Researcher: What is the target?

Modeller: RaiA, a ribosome-associated translation inhibitor from Bacteroidota. The site covers several strands and an adjacent helix. All structures and binding effects here are computed, not measured.

Researcher: The target sequence is: MVIDFQSTNFKADRKLLDFISSKLAKLDHFHDRIVNATVYMKVDHVPDKNNKTLEIKINVADTQLFVTEHDRTFEAATDNALMALKNQLVKYKNRQVSS

The starting binder, a nanobody numbered sequentially, is: DVQLVESGGGLVHPGGSLRLSCAASGRTSSVSFMGWFRQAPGKDREFVAAISLSIGNTYYADSVQGRFTISRDNDKNSVYLQMNSLKPEDTAVYYCAADRALATGGSGSGLAYWGRGTQVTVSS

Co-folded model of the target and the binder:
């Protein structure tokens, strides 16, 4: 899976990018038609510590899946996003005619 | 607990333009995406466009890329679909939809919130 990282208002360090990459790699076990992913990361400059926004776009054949999570850390947002993406992949697979 | 209300539909000649609006009310913090699906008579409902409410990224079906623009109102819980260069095949009921996650390759069934739809008719 090819992963493109984009960040706004901060620089993501290598440990964070590696964490997200390893988590997304596990998603391939659930769907073998994932082409690529784009990870958008934003930090809101507000007093609320729950100020990290993560959006993941996944291209699957001719379909795109999107999820946005908001949390205190990008790591927590990543874990929540993967749960939501797995649920969407299951819904997408179940809507396809298969044998 | 989120209500979506569409407006702006109507009758227009081929090549014309319309601007659809979708106003969200209620617990709007529970949704991350708002978008549009459409259903033509005798066809399955299909994805048209979506916008991320947090990041602002926009997503379009291939059939409308370059002709339709989705945007949002920063001061209101509203999204807009500017439809230019309209064709007879764009004739459909347009539904506003919202959820935490969205997929473009289906009818959107299973999305949490839907509007009642607004008719768009493109006819000479």
């Amino acid at each position: 899976m090819v992963i493109d990282f984009q960040s706004t208002n901060f620089k993501a360090d290598r440990k964070l990018l590696d964490f997200i990459s390893s988590k997304l790699a596990k998603l391939d076990h659930f769907h073998d038609r994932i082409v690529n992913a784009t990870v958008y990361m934003k930090v809101d400059h507000v007093p609320d510590k729950n100020n990290k926004t993560l959006e993941i776009k996944i291209n699957v054949a001719d379909t795109q899946l999107f999820v946005t999570e908001h949390d205190r850390t990008f790591e927590a947002a990543t874990d929540n996003a993967l749960m939501a993406l797995k649920n969407q992949l299951v819904k997408y697979k179940n809507r396809q005619v298969s044998s | 607990d989120v209500q979506l209300v569409e407006s702006g539909g109507g009758l227009v000649h081929p090549g014309g333009s319309l601007r659809l609006s979708c106003a969200a009310s209620g617990r709007t913090s529970s949704v991350s995406f708002m978008g549009w699906f459409r259903q033509a008579p005798g066809k399955d409902r299909e994805f048209v466009a979506a916008i991320s409410l947090s990041i602002g990224n926009t997503y379009y079906a291939d059939s409308v890329q370059g002709r339709f623009t989705i945007s949002r109102d920063n001061d209101k819980n509203s999204v807009y679909l500017q439809m230019n260069s309209l064709k007879p095949e764009d004739t459909a009921v347009y539904y506003c939809a919202a959820d935490r996650a969205l997929a473009t390759g289906g009818s959107g069934s299973g999305l949490a919130y839907w509007g009642r739809g607004t008719q768009v008719t493109v006819s000479s």

What do Thr104Phe and Gly105Phe do together in CDR3?

Modeller: The binder's Thr104 hydrogen-bonds to the backbone of target Gln64 and contacts Phe66, while Gly105 bonds to Thr63. The pair underperforms in silico, so the starting design stays. No reliable binding arrangement emerges; the rings may crowd the strand, but either could be responsible.

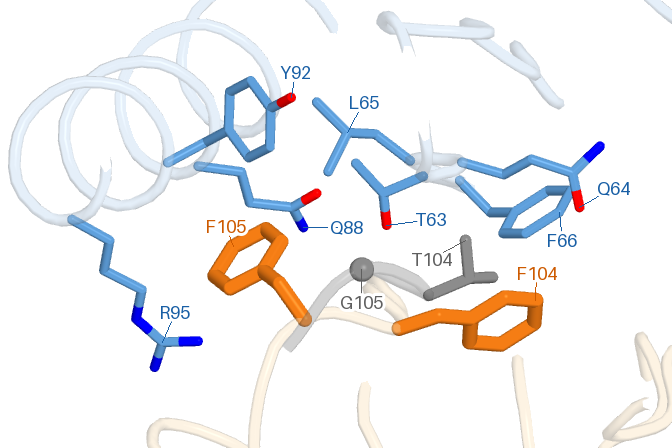
Thr104Phe and Gly105Phe near target Thr63, Gln64 and Phe66, with old side chains gray, new ones orange and target residues blue. Throughout, dashed lines are the polar contacts of just the one model drawn; the description keeps to bonds found in a majority of the models.

Researcher: And Leu102Met?

Modeller: Leu102 lies against target Phe66 and pairs with its backbone. Predicted affinity is much higher, making this the best design so far. Methionine keeps both interactions, and binder Phe47 and Ala50 now reach Phe66, although Gly105 loses its bond. An unbranched, flexible chain probably lets the binder settle around that ring.

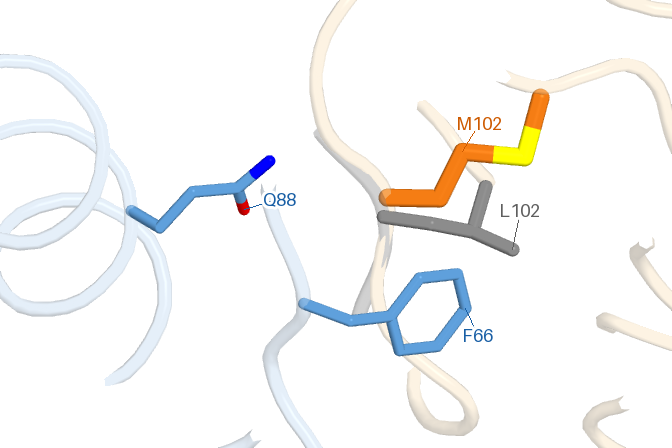
Leu102Met with target Phe66 and Gln88.

Researcher: What about Ser32Arg in CDR1?

Modeller: Ser32 touches target Thr68 and hydrogen-bonds to its backbone. The modelled interface deteriorates, so serine stays. Arginine contacts Thr68 and His70 but loses the bond, which a short hydroxyl seems better placed to make.

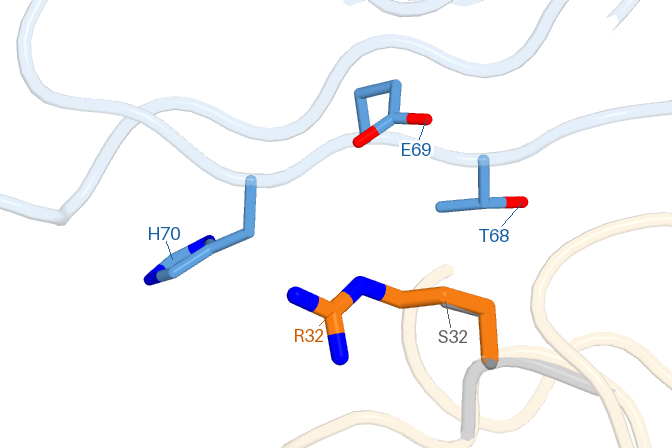
Ser32Arg with target Thr68, Glu69 and His70.

Researcher: How do Phe33Lys and Tyr59Phe fare together?

Modeller: Phe33 contacts target Glu55, Phe66, Val67 and Thr68; Tyr59 hydrogen-bonds to Glu55 and touches Lys57 and Phe66. This variant is a far poorer predicted binder and is dropped. Its placement is uncertain. Burying a charge beside Phe66 or removing the hydroxyl could each be costly.

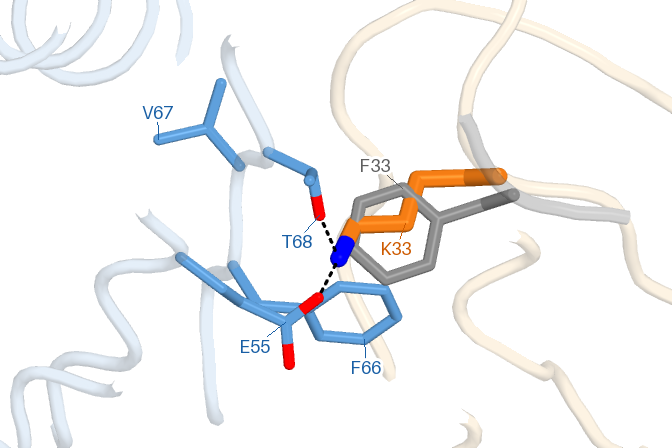
Phe33Lys with target Glu55, Phe66, Val67 and Thr68.

Researcher: What does Ile55Phe do in CDR2?

Modeller: Binder Ile55 rests on target Tyr40, Thr53 and Glu55. The substitution is predicted to improve binding and is carried forward. Phenylalanine also reaches Met41 and Lys42, though binder Ala101 loses contact with Gln88. A broad ring likely covers this face of the sheet more fully.

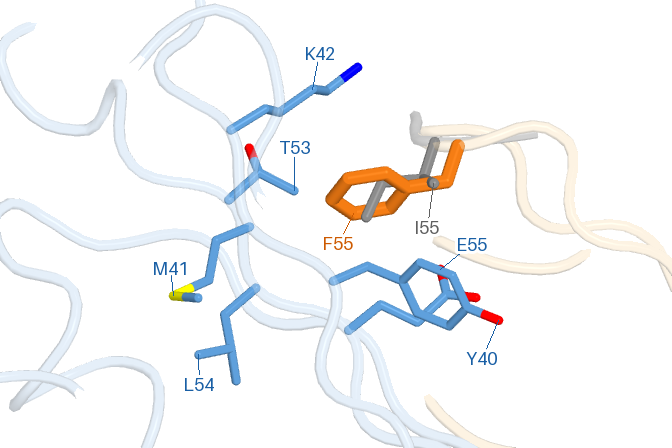
Ile55Phe with target Tyr40, Met41, Lys42, Thr53 and Glu55.

Researcher: And Gly105Tyr?

Modeller: Gly105 only grazes target Thr63 and Arg95. Predicted affinity is essentially unchanged, so glycine stays. Tyrosine contacts Thr63, Leu65, Tyr92 and Arg95 and hydrogen-bonds to the Tyr92 backbone. The contacts don't explain why nothing is gained.

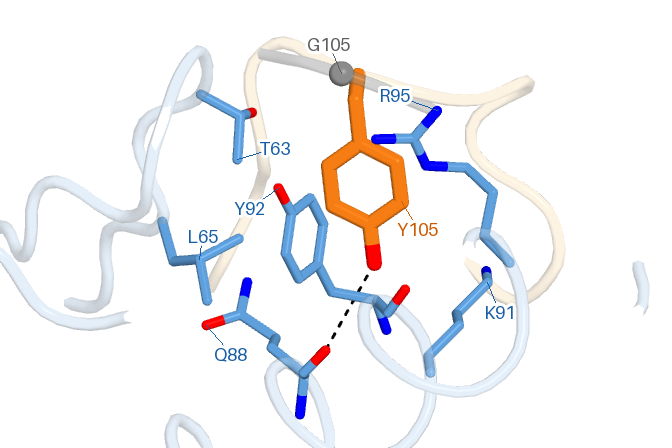
Gly105Tyr with target Thr63, Leu65, Tyr92 and Arg95.

Researcher: What happens with Phe33Leu plus Gly106Ala?

Modeller: Phe33 spans target Glu55 and Phe66 through Thr68, while Gly106 just brushes Arg95. The pair outperforms the best design so far in silico and replaces it. Leu33 contacts only Phe66, Ala106 remains peripheral, and binder Phe55 gains Leu54 and Thr68. Leucine may free room for that ring, though this trial alone cannot assign credit.

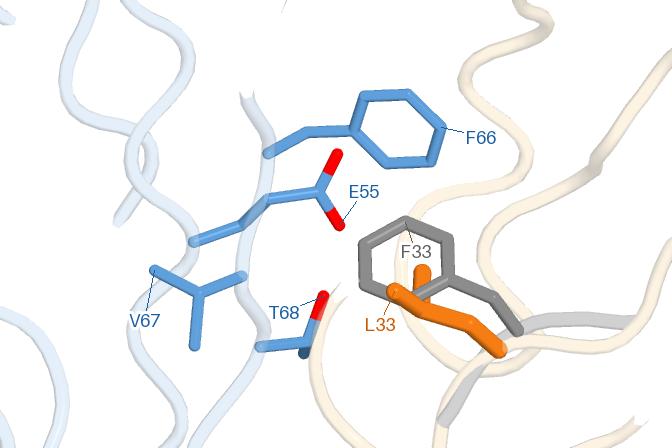
Phe33Leu with target Glu55, Phe66, Val67 and Thr68.

Researcher: What about Tyr59Ile?

Modeller: Tyr59 bonds to target Glu55 and leans on Lys57 and Phe66. The modelled interface deteriorates sharply, and tyrosine is kept. Isoleucine touches Lys57, Gln64 and Phe66 but cannot bond to Glu55. Neighbouring contacts rearrange, with binder Phe47 and Ala50 leaving Phe66. Tyrosine probably positions this region through both ring and hydroxyl.

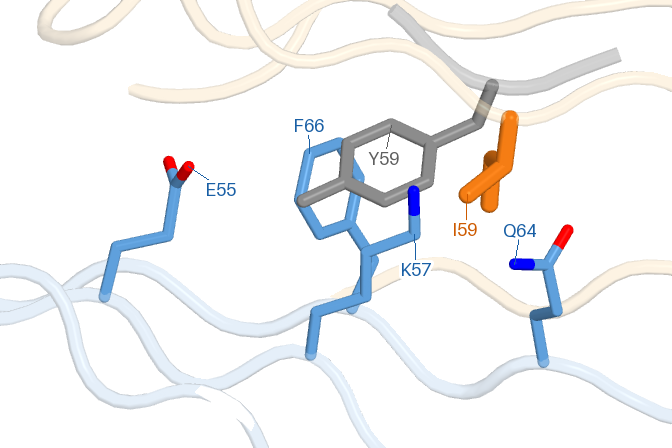
Tyr59Ile with target Glu55, Lys57, Gln64 and Phe66.

Researcher: And Arg100Phe with Ala103Tyr?

Modeller: Arg100 pairs with the backbone of target Thr68 and forms a salt bridge with Glu69; Ala103 touches Leu65. Predicted affinity is far lower, so neither is adopted. Phe100 keeps only the backbone bond. Tyr103 reaches Thr63, Leu65 and Gln88, while binder Phe55 and Thr104 lose contacts. The missing salt bridge, the added bulk or both may be responsible.

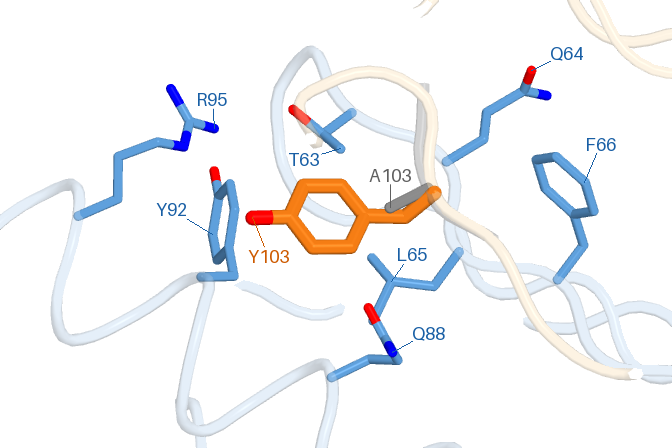
Ala103Tyr with target Thr63, Leu65 and Gln88.

Researcher: What does reverting with Met102Leu do?

Modeller: Met102 holds target Phe66 and, in this design, also bonds through its backbone to Gln88. The reversion is predicted to impair binding greatly, so methionine stays. Leucine retains Phe66 but loses the Gln88 bond, and binder Phe55 leaves Thr68. Branching may shift how the loop sits.

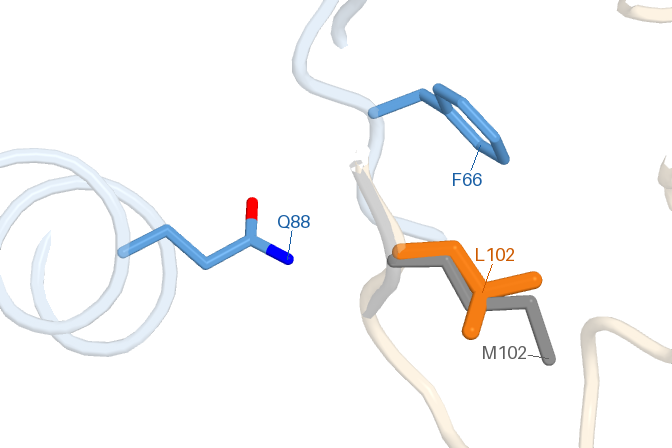
Met102Leu with target Phe66 and Gln88.

Researcher: And reverting with Ala106Gly?

Modeller: Ala106 makes only glancing contact with target Arg95. The variant performs about equally in silico, and alanine remains. Glycine is just as peripheral, though binder Ala103 loses Leu65. This suggests that Phe33Leu supplied the gain in the earlier pair.

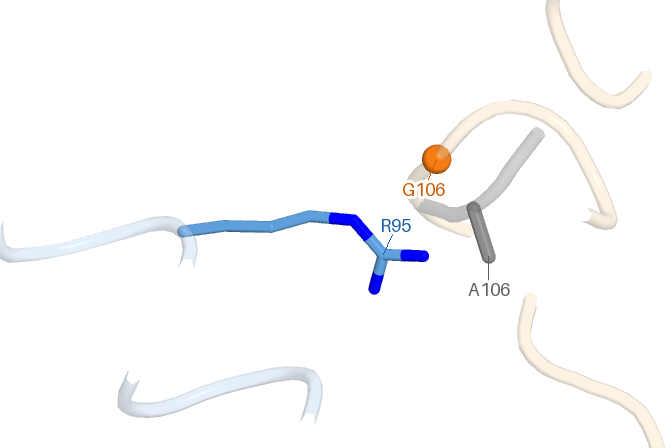
Ala106Gly with target Arg95.

Researcher: How does Met102Trp fare?

Modeller: Met102 engages target Phe66 and Gln88. Tryptophan gives a much poorer predicted binder and is set aside. Like leucine, it keeps Phe66 while the Gln88 bond and binder Phe55's contact with Thr68 disappear. Shape and flexibility appear to matter more here than hydrophobic bulk.

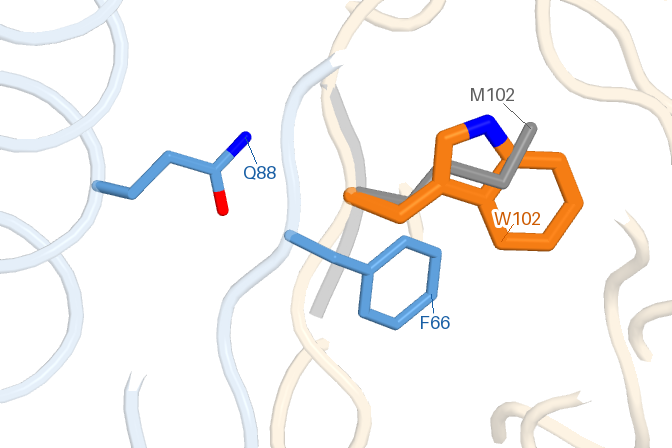
Met102Trp with target Phe66 and Gln88.

Researcher: What about Ser52Asn?

Modeller: Ser52 hydrogen-bonds to target Glu55. The substitution underperforms in silico, so serine is retained. Asparagine bonds to both Glu55 and Thr68, but binder Phe55 loses Thr68. The larger side chain may displace a more useful contact.

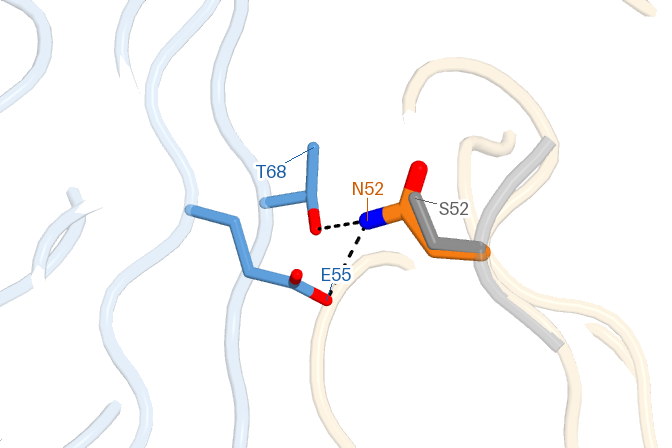
Ser52Asn with target Glu55 and Thr68.

Researcher: And Ser54Asp with Tyr59Asp?

Modeller: The Ser54 backbone bonds to target Lys42, and Tyr59 engages Glu55, Lys57 and Phe66. Predicted affinity is much lower, and the pair is discarded. Asp54 keeps its backbone bond, adds one to His70 and touches Thr53 and Thr68. Asp59 contacts Gln64 and Phe66 but loses Glu55. Binder Phe47 and Ala50 leave Phe66, and Ser32 loses its bond. The resemblance to Tyr59Ile points to the missing tyrosine, perhaps compounded by repulsion from Glu55, but Asp54 may contribute.

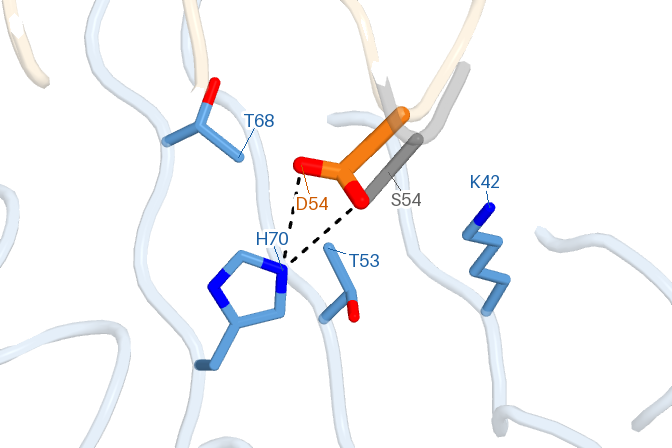
Ser54Asp with target Lys42, Thr53, Thr68 and His70.

Researcher: What do Phe55Leu and Met102Glu do together?

Modeller: Phe55 covers target Tyr40 through Lys42, Thr53 through Glu55, and Thr68; Met102 engages Phe66 and Gln88. They are predicted to impair binding severely and are not kept. The model cannot place this variant dependably. Reduced sheet coverage and a charge beside Phe66 are both plausible causes.

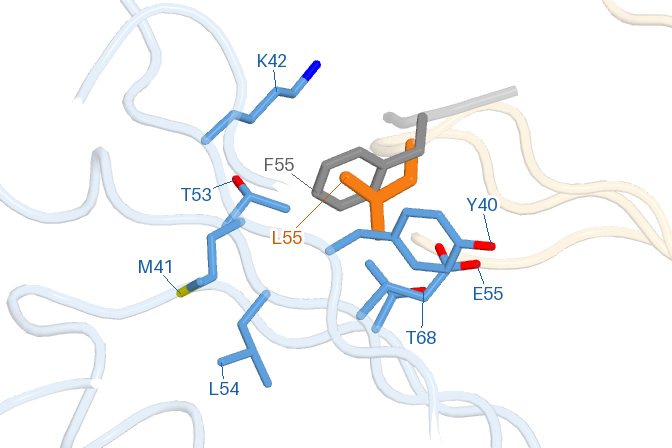
Phe55Leu, laid onto the earlier design's pose, with target Tyr40, Lys42, Thr53 and Glu55.

Researcher: And Ala103Ser?

Modeller: Ala103 sits against target Leu65. The modelled interface is about as good, so alanine stays. Serine only skims Thr63 through Phe66 and Gln88, suggesting that either small residue fits.

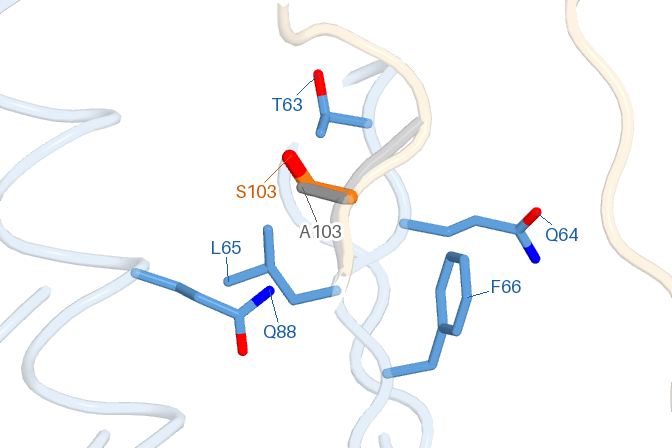
Ala103Ser with target Thr63 through Phe66 and Gln88.

Researcher: What about Phe55Glu?

Modeller: Binder Phe55 spreads across the sheet from target Tyr40 to Thr68. This variant underperforms heavily in silico, so phenylalanine remains. Glutamate forms a salt bridge with Lys42 but otherwise contacts only Thr53. An exposed charge pair apparently cannot replace the ring's coverage, and nearby target Glu55 may repel it.

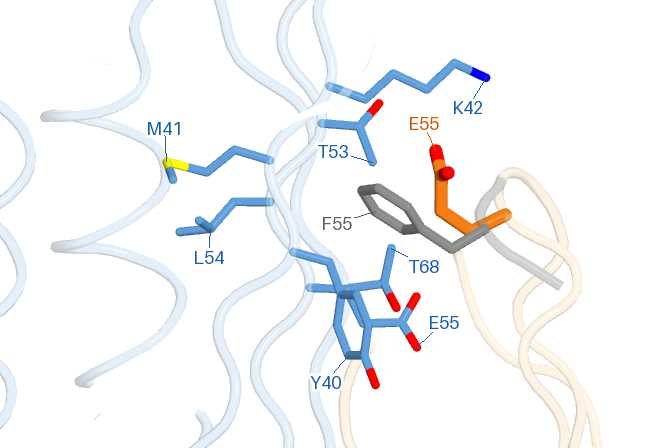
Phe55Glu with target Tyr40, Lys42, Thr53 and Glu55.

Researcher: Which design is best overall?

Modeller: The one carrying Phe33Leu, Ile55Phe, Leu102Met and Gly106Ala. It is a far better predicted binder than the start, with a confidently modelled interface.

Its sequence is: DVQLVESGGGLVHPGGSLRLSCAASGRTSSVSLMGWFRQAPGKDREFVAAISLSFGNTYYADSVQGRFTISRDNDKNSVYLQMNSLKPEDTAVYYCAADRAMATGASGSGLAYWGRGTQVTVSS

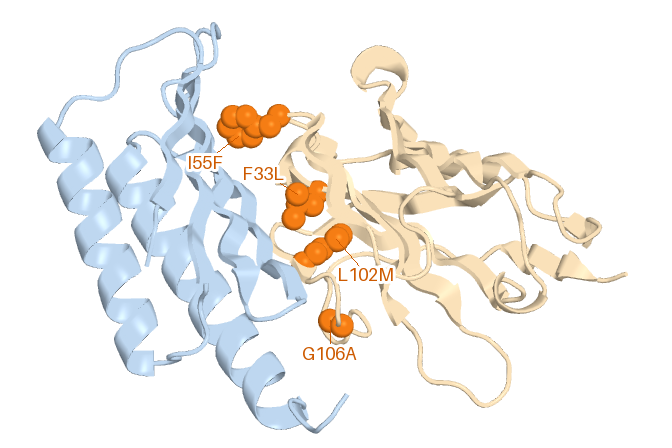
The final complex, with the target pale blue, the binder pale orange and side chains that differ from the start as orange spheres.

Researcher: What does this target want from a binder?

Modeller: The predictions favor surrounding target Phe66 with hydrophobic side chains: flexible methionine at binder position 102 and leucine at 33, supported by Phe47 and Ala50. They favor an aromatic ring at 55 across the sheet, Tyr59 bonding to target Glu55, and small serines at 32 and 52.

CDR3 pairs with the target backbone at Gln64, Phe66 and Thr68. Its Arg100 salt bridge to Glu69 looks worth keeping, though no trial isolates it. Binder positions 103, 105 and 106 tolerate some change without predicted gain.

The predictions argue against leucine or tryptophan at 102, glutamate at 55 and replacing Tyr59. Less certainly, they discourage charges beside target Phe66 and bulky rings at both 104 and 105.